# Designing a minibinder for a pineapple Bet v I/major latex protein

The chemical problem at this site is how to cover nonpolar side chains that lie among charged and polar ones. The target, a Bet v I/major latex protein domain-containing protein from Ananas comosus, presents a helix where methionine and leucine sit beside lysine, arginine and glutamine, flanked by loops of similarly mixed character.

Target sequence: MVAGCVSDEAKFAVGLDRLWKVFRDDHVHLPKMVPDHVASAEIVEGDGGPGTVKKIAFTPAAKIVTYVKRRLVMLDESNHVFKYEVLEGGVSEKIKSQTFEFKFESTGDETCVVELKVEYDTVDDEPLGAEEEKKLIQGPFMLFRGVEQYLLANPGA

Starting binder, 79 residues: QTILDLRDDPRYGLDPEDKFMFYMMYSTFRSAMALAAQADGAAAAEEAEAAREQFLEDFSNYFGEDSELTRDLRRILYQ

The two are predicted to dock like this:
């Protein structure tokens, strides 16, 4: 079992509050905002605060695992930070455990930056390669890009 | 109708996760292009170019800037 950590950031052409509200309550928003990416999203345990478990089902591609279950382990409304732990799905067969921590920072009225930090443990003693680590970052950010596009197309949202 | 043909071309050997990521990037690009098509005049052209640039950037970050697949996408976007 090998511990690893990868982080990166991405800039978005939408204001902090708009992007934060979507992802804080992604079970409400994602199926409507990004139907090409998310088929359904629901709370399966809890009421939205820390400890809440959500199941996010992705729009099917042929023959792949199409959902993730995750537990919200930290929510900081003041600093716009949340962290979740993956319970099922969405992970490679090489990863035993992983957490995702997102921090949103304003860079202007219509812009923000999101920092993502992924921590993980592998199943065996073989570490992830550099390209496999990058994919842990890139997946979540592509979901953010879909939401960004929706928000740009729907300024009143 | 050639961008999605790249995804399924066995030459590139994409696994299911790569094909899903391809589709997510492509879907976002199509939405941006549809929005650009609703804009007037010079704004439409500017927004379409921004959509192409963002798609290529995301694609290059995932598939590699110098990969054959990324080069083929760039060729299609700017031919």
């Amino acid at each position: 079992m090998v511990a690893g950590c990868v982080s990166d950031e991405a800039k978005f052409a939408v204001g902090l509050d708009r992007l934060w509200k979507v992802f804080r309550d992604d079970h409400v928003h994602l199926p409507k905002m990004v139907p090409d990416h998310v088929a359904s999203a629901e709370i399966v345990e809890g009421d939205g605060g820390p400890g809440t478990v959500k199941k996010i089902a992705f729009t099917p591609a042929a023959k792949i695992v199409t959902y993730v279950k995750r537990r919200l382990v930290m929510l900081d409304e003041s600093n716009h930070v949340f962290k979740y732990e993956v319970l099922e799905g969405g992970v490679s067969e090489k990863i035993k455990s992983q957490t995702f921590e997102f921090k949103f920072e304003s860079t202007g009225d219509e812009t923000c930056v999101v920092e993502l930090k992924v921590e993980y443990d592998t199943v065996d003693d073989e570490p992830l390669g550099a390209e496999e680590e990058k994919k842990l970052i890139q997946g979540p950010f592509m979901l953010f890009r879909g939401v960004e596009q929706y928000l740009l197309a729907n300024p009143g949202a | 109708q050639t961008i999605l043909d790249l995804r399924d071309d066995p030459r590139y050997g994409l696994d299911p996760e790569d094909k899903f990521m391809f589709y997510m990037m492509y879907s976002t690009f199509r939405s941006a292009m549809a929005l650009a098509a609703q804009a007037d005049g010079a704004a439409a052209a500017e927004e379409a170019e921004a959509a192409r640039e963002q798609f290529l950037e995301d694609f290059s970050n995932y598939f590699g800037e110098d990969s054959e697949l990324t080069r083929d996408l760039r060729r299609i976007l700017y031919q």

All structures and binding outcomes here are computed predictions, not measurements.

The binder initially docks mainly through helix 2. Its Met21, Met24 and Met25 gather around target Met142, while Phe20 meets target Phe58, Leu35 meets target Leu152 and Ala153, and Asp18 forms a salt bridge with target Lys135. Each round makes one or two swaps in the template, the best design so far.

Round 1. A32G ranks lower than the starting design. Binder Ala32 only grazes target Gln149, yet the glycine variant cannot be placed reliably. The extra backbone freedom of glycine may loosen helix 2.

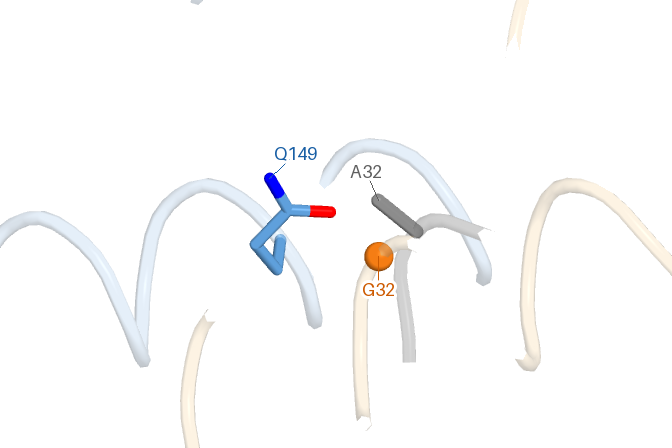
A32G beside target Gln149, with the old side chain gray, the new residue orange and the target blue. Throughout, dashed lines are the polar contacts of just the one model drawn; the description keeps to bonds found in a majority of the models.

Round 2. S31A leaves the ranking essentially unchanged. Either side chain on helix 2 just brushes target Gln149, suggesting that the serine hydroxyl contributes little. Binder Ser27 loses its hydrogen bond to target Asp36 without evident cost, and the template stays.

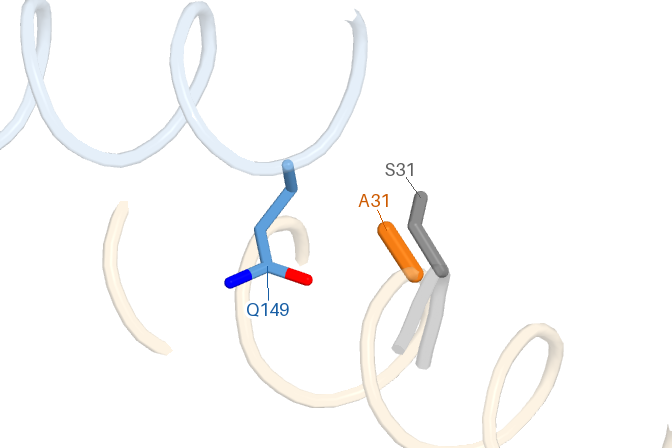
S31A next to target Gln149.

Round 3. E17M/T28R is a poorer predicted binder. On helix 2, Glu17 lightly touches target Lys135 and Thr28 rests against target Arg145; after the swaps, the docking is uncertain. Repulsion between the arginines is plausible, but cannot be separated from losing the glutamate.

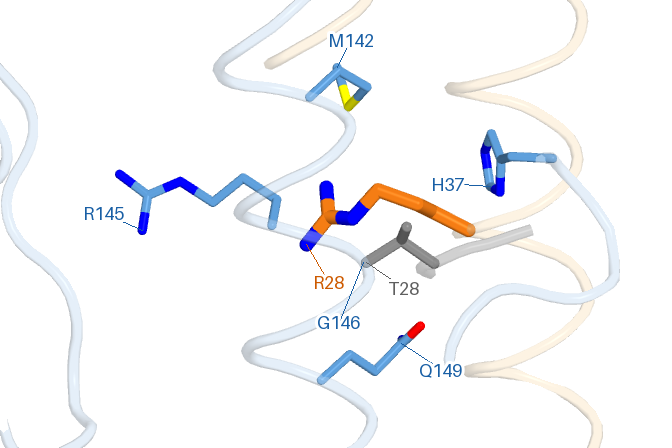
T28R with target His37, Met142, Arg145 and Gln149.

Round 4. For Y23R/S31P, the predicted effect is strongly negative. The template's Tyr23 leans on target Asp36, but the variant has no dependable binding mode. Arginine could in principle pair with that aspartate, so suspicion falls on proline, which lacks the amide hydrogen needed within a helix.

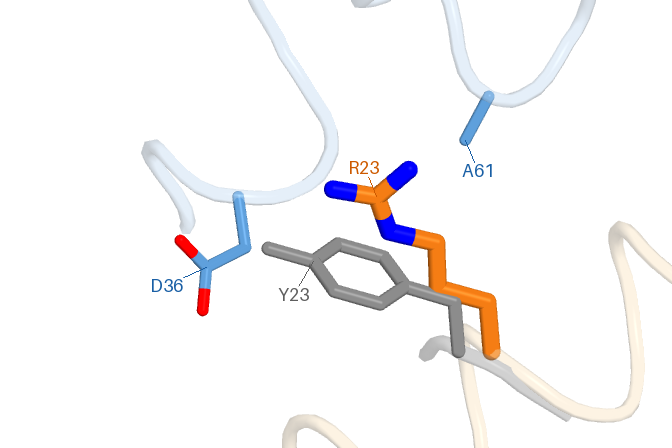
Y23R near target Asp36 and Ala61.

Round 5. M24F/I76L ranks higher and becomes the template. Like the methionine, binder Phe24 contacts target His37, Met142 and Leu143, although a backbone hydrogen bond to His37 disappears. Binder Phe20 and Tyr23 now also reach His37, and Glu17 reaches target Val91. A rigid ring may fill the space between the target's loop and helix better. Position 76, on helix 4, makes no lasting target contact with either residue, though it could act through the fold.

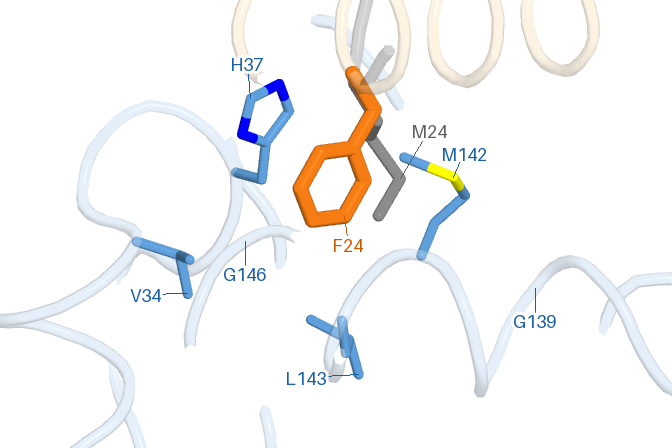
M24F among target Val34, His37, Met142 and Leu143.

Round 6. Y23M/F24R ranks far worse. It removes two binder rings that touch target His37, and no convincing complex emerges. The likeliest cost is putting a charged arginine where Phe24 meets the target's nonpolar Met142 and Leu143.

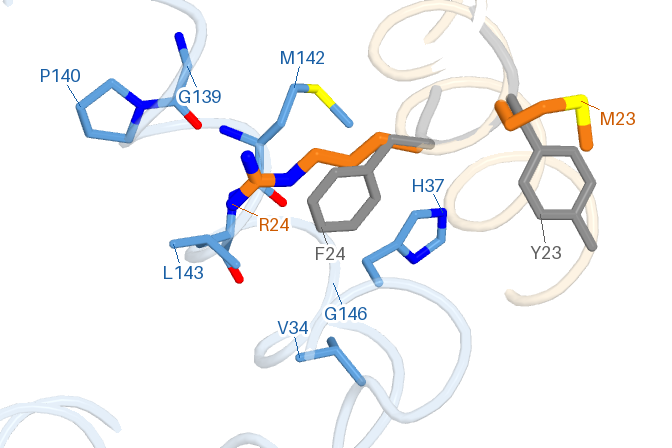
Y23M/F24R overlaid on the template's pose, with target His37, Met142 and Leu143.

Round 7. A32V/L35D is a much poorer predicted binder, with no well-defined placement. Aspartate is a poor chemical substitute for binder Leu35 against target Leu152 and Ala153. Valine, replacing the alanine near target Gln149, also favors helices less, so either swap may contribute.

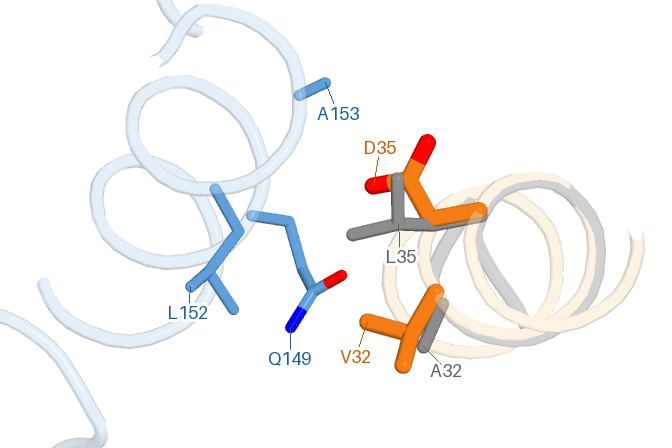
A32V/L35D superimposed on the template's pose, beside target Gln149, Leu152 and Ala153.

Round 8. F20L alone has a large negative predicted effect. Binder Phe20 lies against target His37 and Ala62, whereas leucine contacts Phe58. Its neighbors shift too: Tyr23 leaves target His37 for Asp36 and Ala61, and Phe24 loses target Leu143. The broad ring appears to help seat this whole stretch of helix.

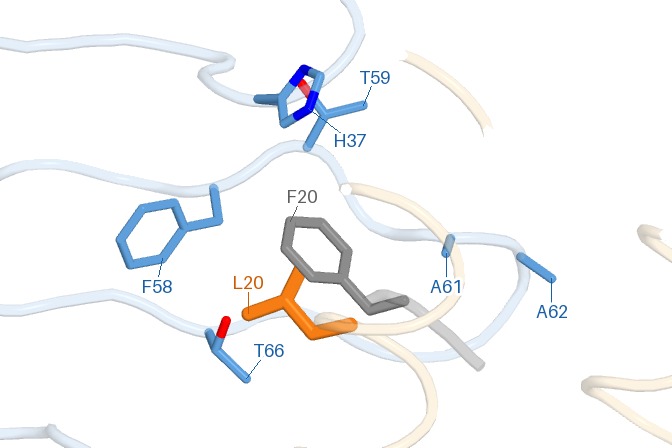
F20L with target His37, Phe58, Ala61 and Ala62.

Round 9. M25I/L35V ranks far lower. In the template, Met25 covers target Met142 and Leu35 reaches target Leu152 and Ala153; the variant's contacts are too uncertain to read. Both replacements remain hydrophobic but branch at the beta carbon, suggesting that reach, shape or helix stability matters too.

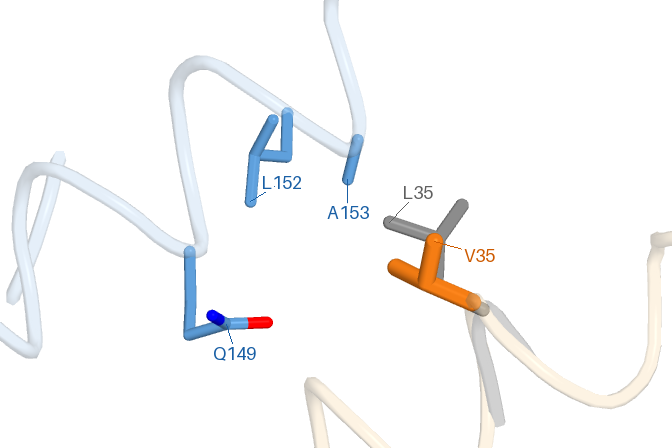
L35V set on the template's pose, near target Leu152 and Ala153.

Round 10. With E17V/T28Y, the design ranks much worse. The swaps replace binder Glu17, against target Val91, and Thr28, against target Arg145 and Gln149, and leave no credible docking. Tyrosine may be too bulky so close to the target helix, although its effect is not isolated.

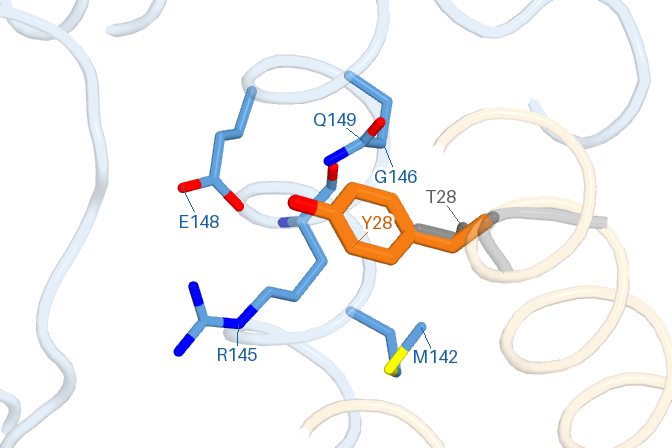
T28Y mapped onto the template's pose, with target Met142, Arg145, Gly146 and Gln149.

Round 11. The predicted effect of K19Q/T28V is strongly positive, and both swaps enter the template. Binder Val28 keeps threonine's contact with target Arg145 and trades Gln149 for Met142, while binder Ser27 gains target His37. Replacing a hydroxyl with a methyl plausibly extends the nonpolar patch with little added bulk. Binder Gln19 only skims target Ala62, where lysine had no steady partner, but removing that charge may also help.

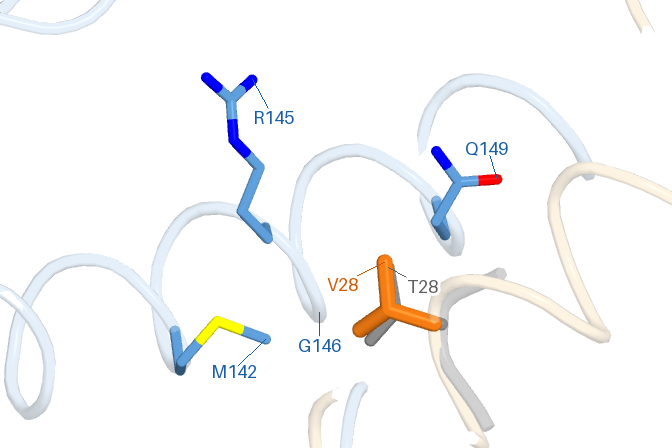
T28V facing target Met142, Arg145, Gly146 and Gln149.

Round 12. Y23D gives a better predicted binder and is carried forward. Binder Tyr23 lies against target His37, which aspartate scarcely reaches. Binder Ser27 also loses its hydrogen bond and packing with His37, and Glu17 loses target Val91. These contacts do not explain the gain.

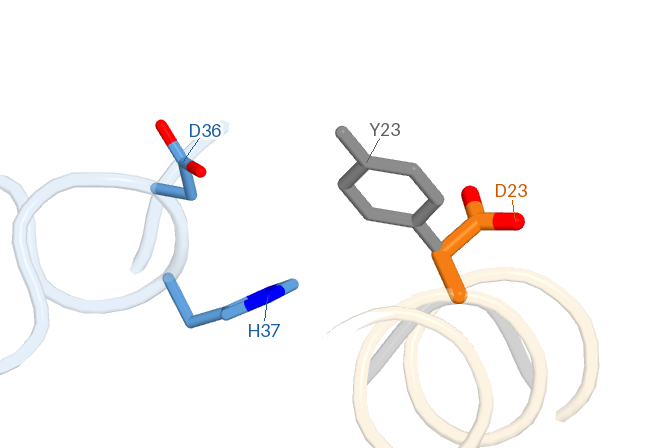
Y23D beside target Asp36 and His37.

Round 13. F24L/Q54A ranks lower. Binder Phe24 by now touches target Val34, His37, Met142 and Leu143, but leucine keeps only His37 and Met142. On helix 3, alanine gives up Gln54's hydrogen bond and packing with target Arg145, and Asp58 loses its hydrogen bond to target Gln138. Either truncation could account for the decline.

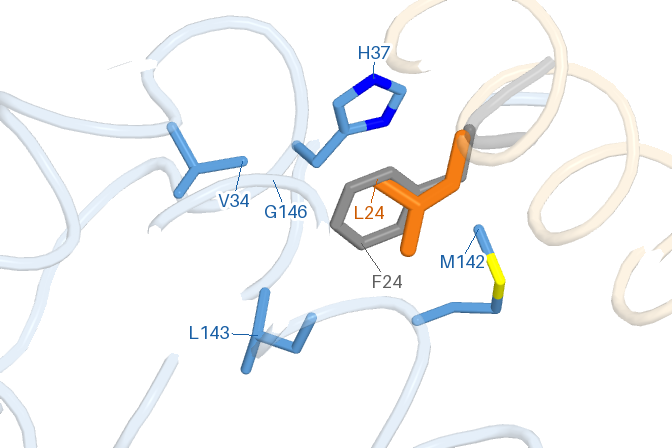
F24L with target Val34, His37, Met142 and Leu143.

Round 14. F20I/M21A is a far poorer predicted binder and finds no trustworthy fit. The template's Phe20 spans target His37, Phe58 and Ala61, while its Met21 touches target Met142. The result agrees with the earlier loss of the Phe20 ring, though shortening Met21 may add to it.

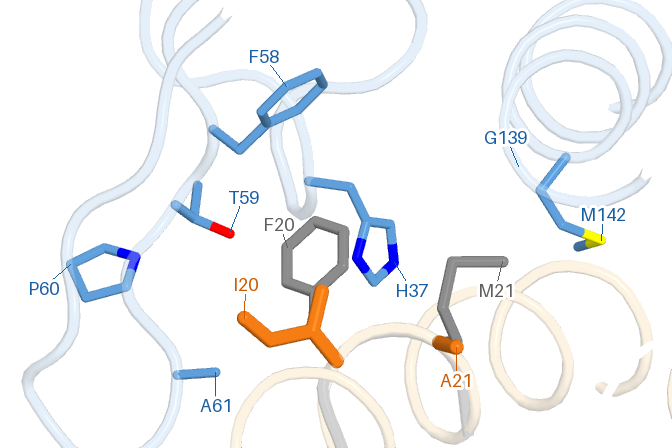
F20I/M21A overlaid on the template's pose, with target His37, Phe58, Ala61 and Met142.

Round 15. Q54W/D58W ranks much lower. On binder helix 3, Trp54 still touches target Arg145, and Trp58 still touches target Gln138 and Met142, but the hydrogen bonds to Arg145 and Gln138 vanish. Binder Phe20 also loses target His37, and Val28 loses target Met142, suggesting that the large rings shift helix 2's seating.

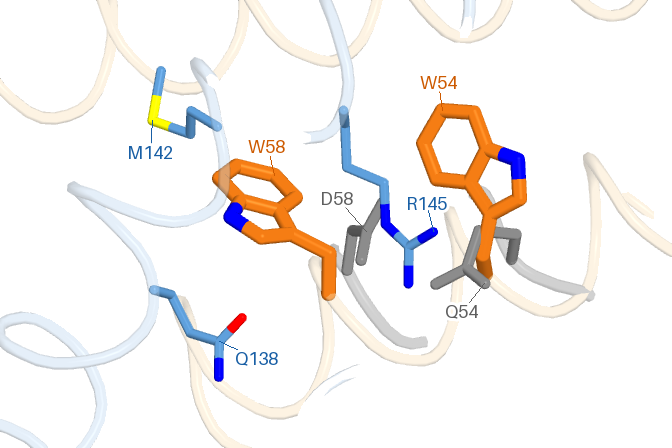
Q54W/D58W against target Gln138, Met142 and Arg145.

Round 16. F24Y/V28I has a negative predicted effect. Binder Tyr24 hydrogen-bonds to the backbone of target Met142 but loses Val34 and Leu143. Binder Ile28 keeps target Arg145 and exchanges Met142 for Gly146 and Gln149. A new salt bridge from binder Asp58 to target Arg145 does not rescue the pair, perhaps because the slightly larger side chains spoil a close nonpolar fit.

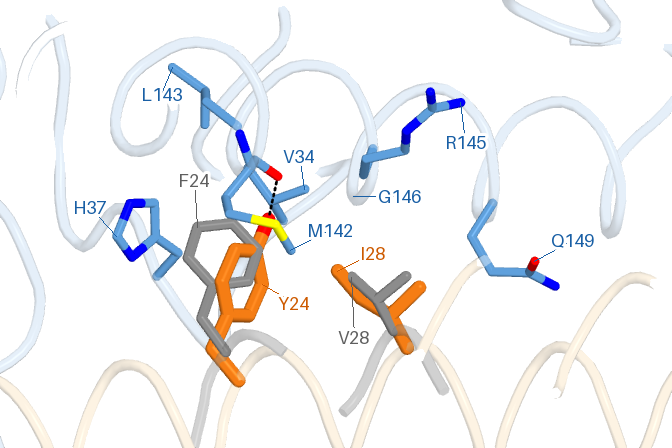
F24Y/V28I among target Val34, His37, Met142, Leu143, Arg145 and Gln149.

The best design is the template from round 12, which carries K19Q/Y23D/M24F/T28V/I76L. It ranks far better than the start and has a confidently predicted interface.

Final sequence: QTILDLRDDPRYGLDPEDQFMFDFMYSVFRSAMALAAQADGAAAAEEAEAAREQFLEDFSNYFGEDSELTRDLRRLLYQ

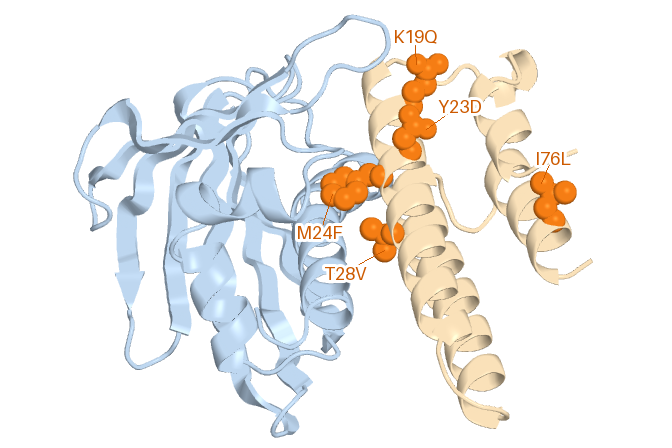
The whole final complex, with the target pale blue, the binder pale orange and side chains that differ from the start as orange spheres.

For this target, the predictions favor a helix with a closely fitted hydrophobic face. They prefer phenylalanine at binder position 20, against target His37, Phe58 and Ala61, and at 24, against target Val34, His37, Met142 and Leu143. Compact, nonpolar valine suits position 28. Binder Met21 and Met25 cover target Met142, and Leu35 reaches target Leu152 and Ala153. Only Phe20 among these is tested alone; the other preferences are inferred from paired swaps.

Around that face, the favored design keeps polar partners: binder Asp18 for target Lys135, Gln54 for target Arg145, and Asp58 and Asn61 for target Gln138. Aspartate is preferred over tyrosine at binder position 23, for unclear reasons. The predictions disfavor designs with glycine or proline in the middle of helix 2, charges or shortened side chains on its hydrophobic face, extra bulk at 24 and 28, or large rings replacing the hydrogen-bonding residues of helix 3.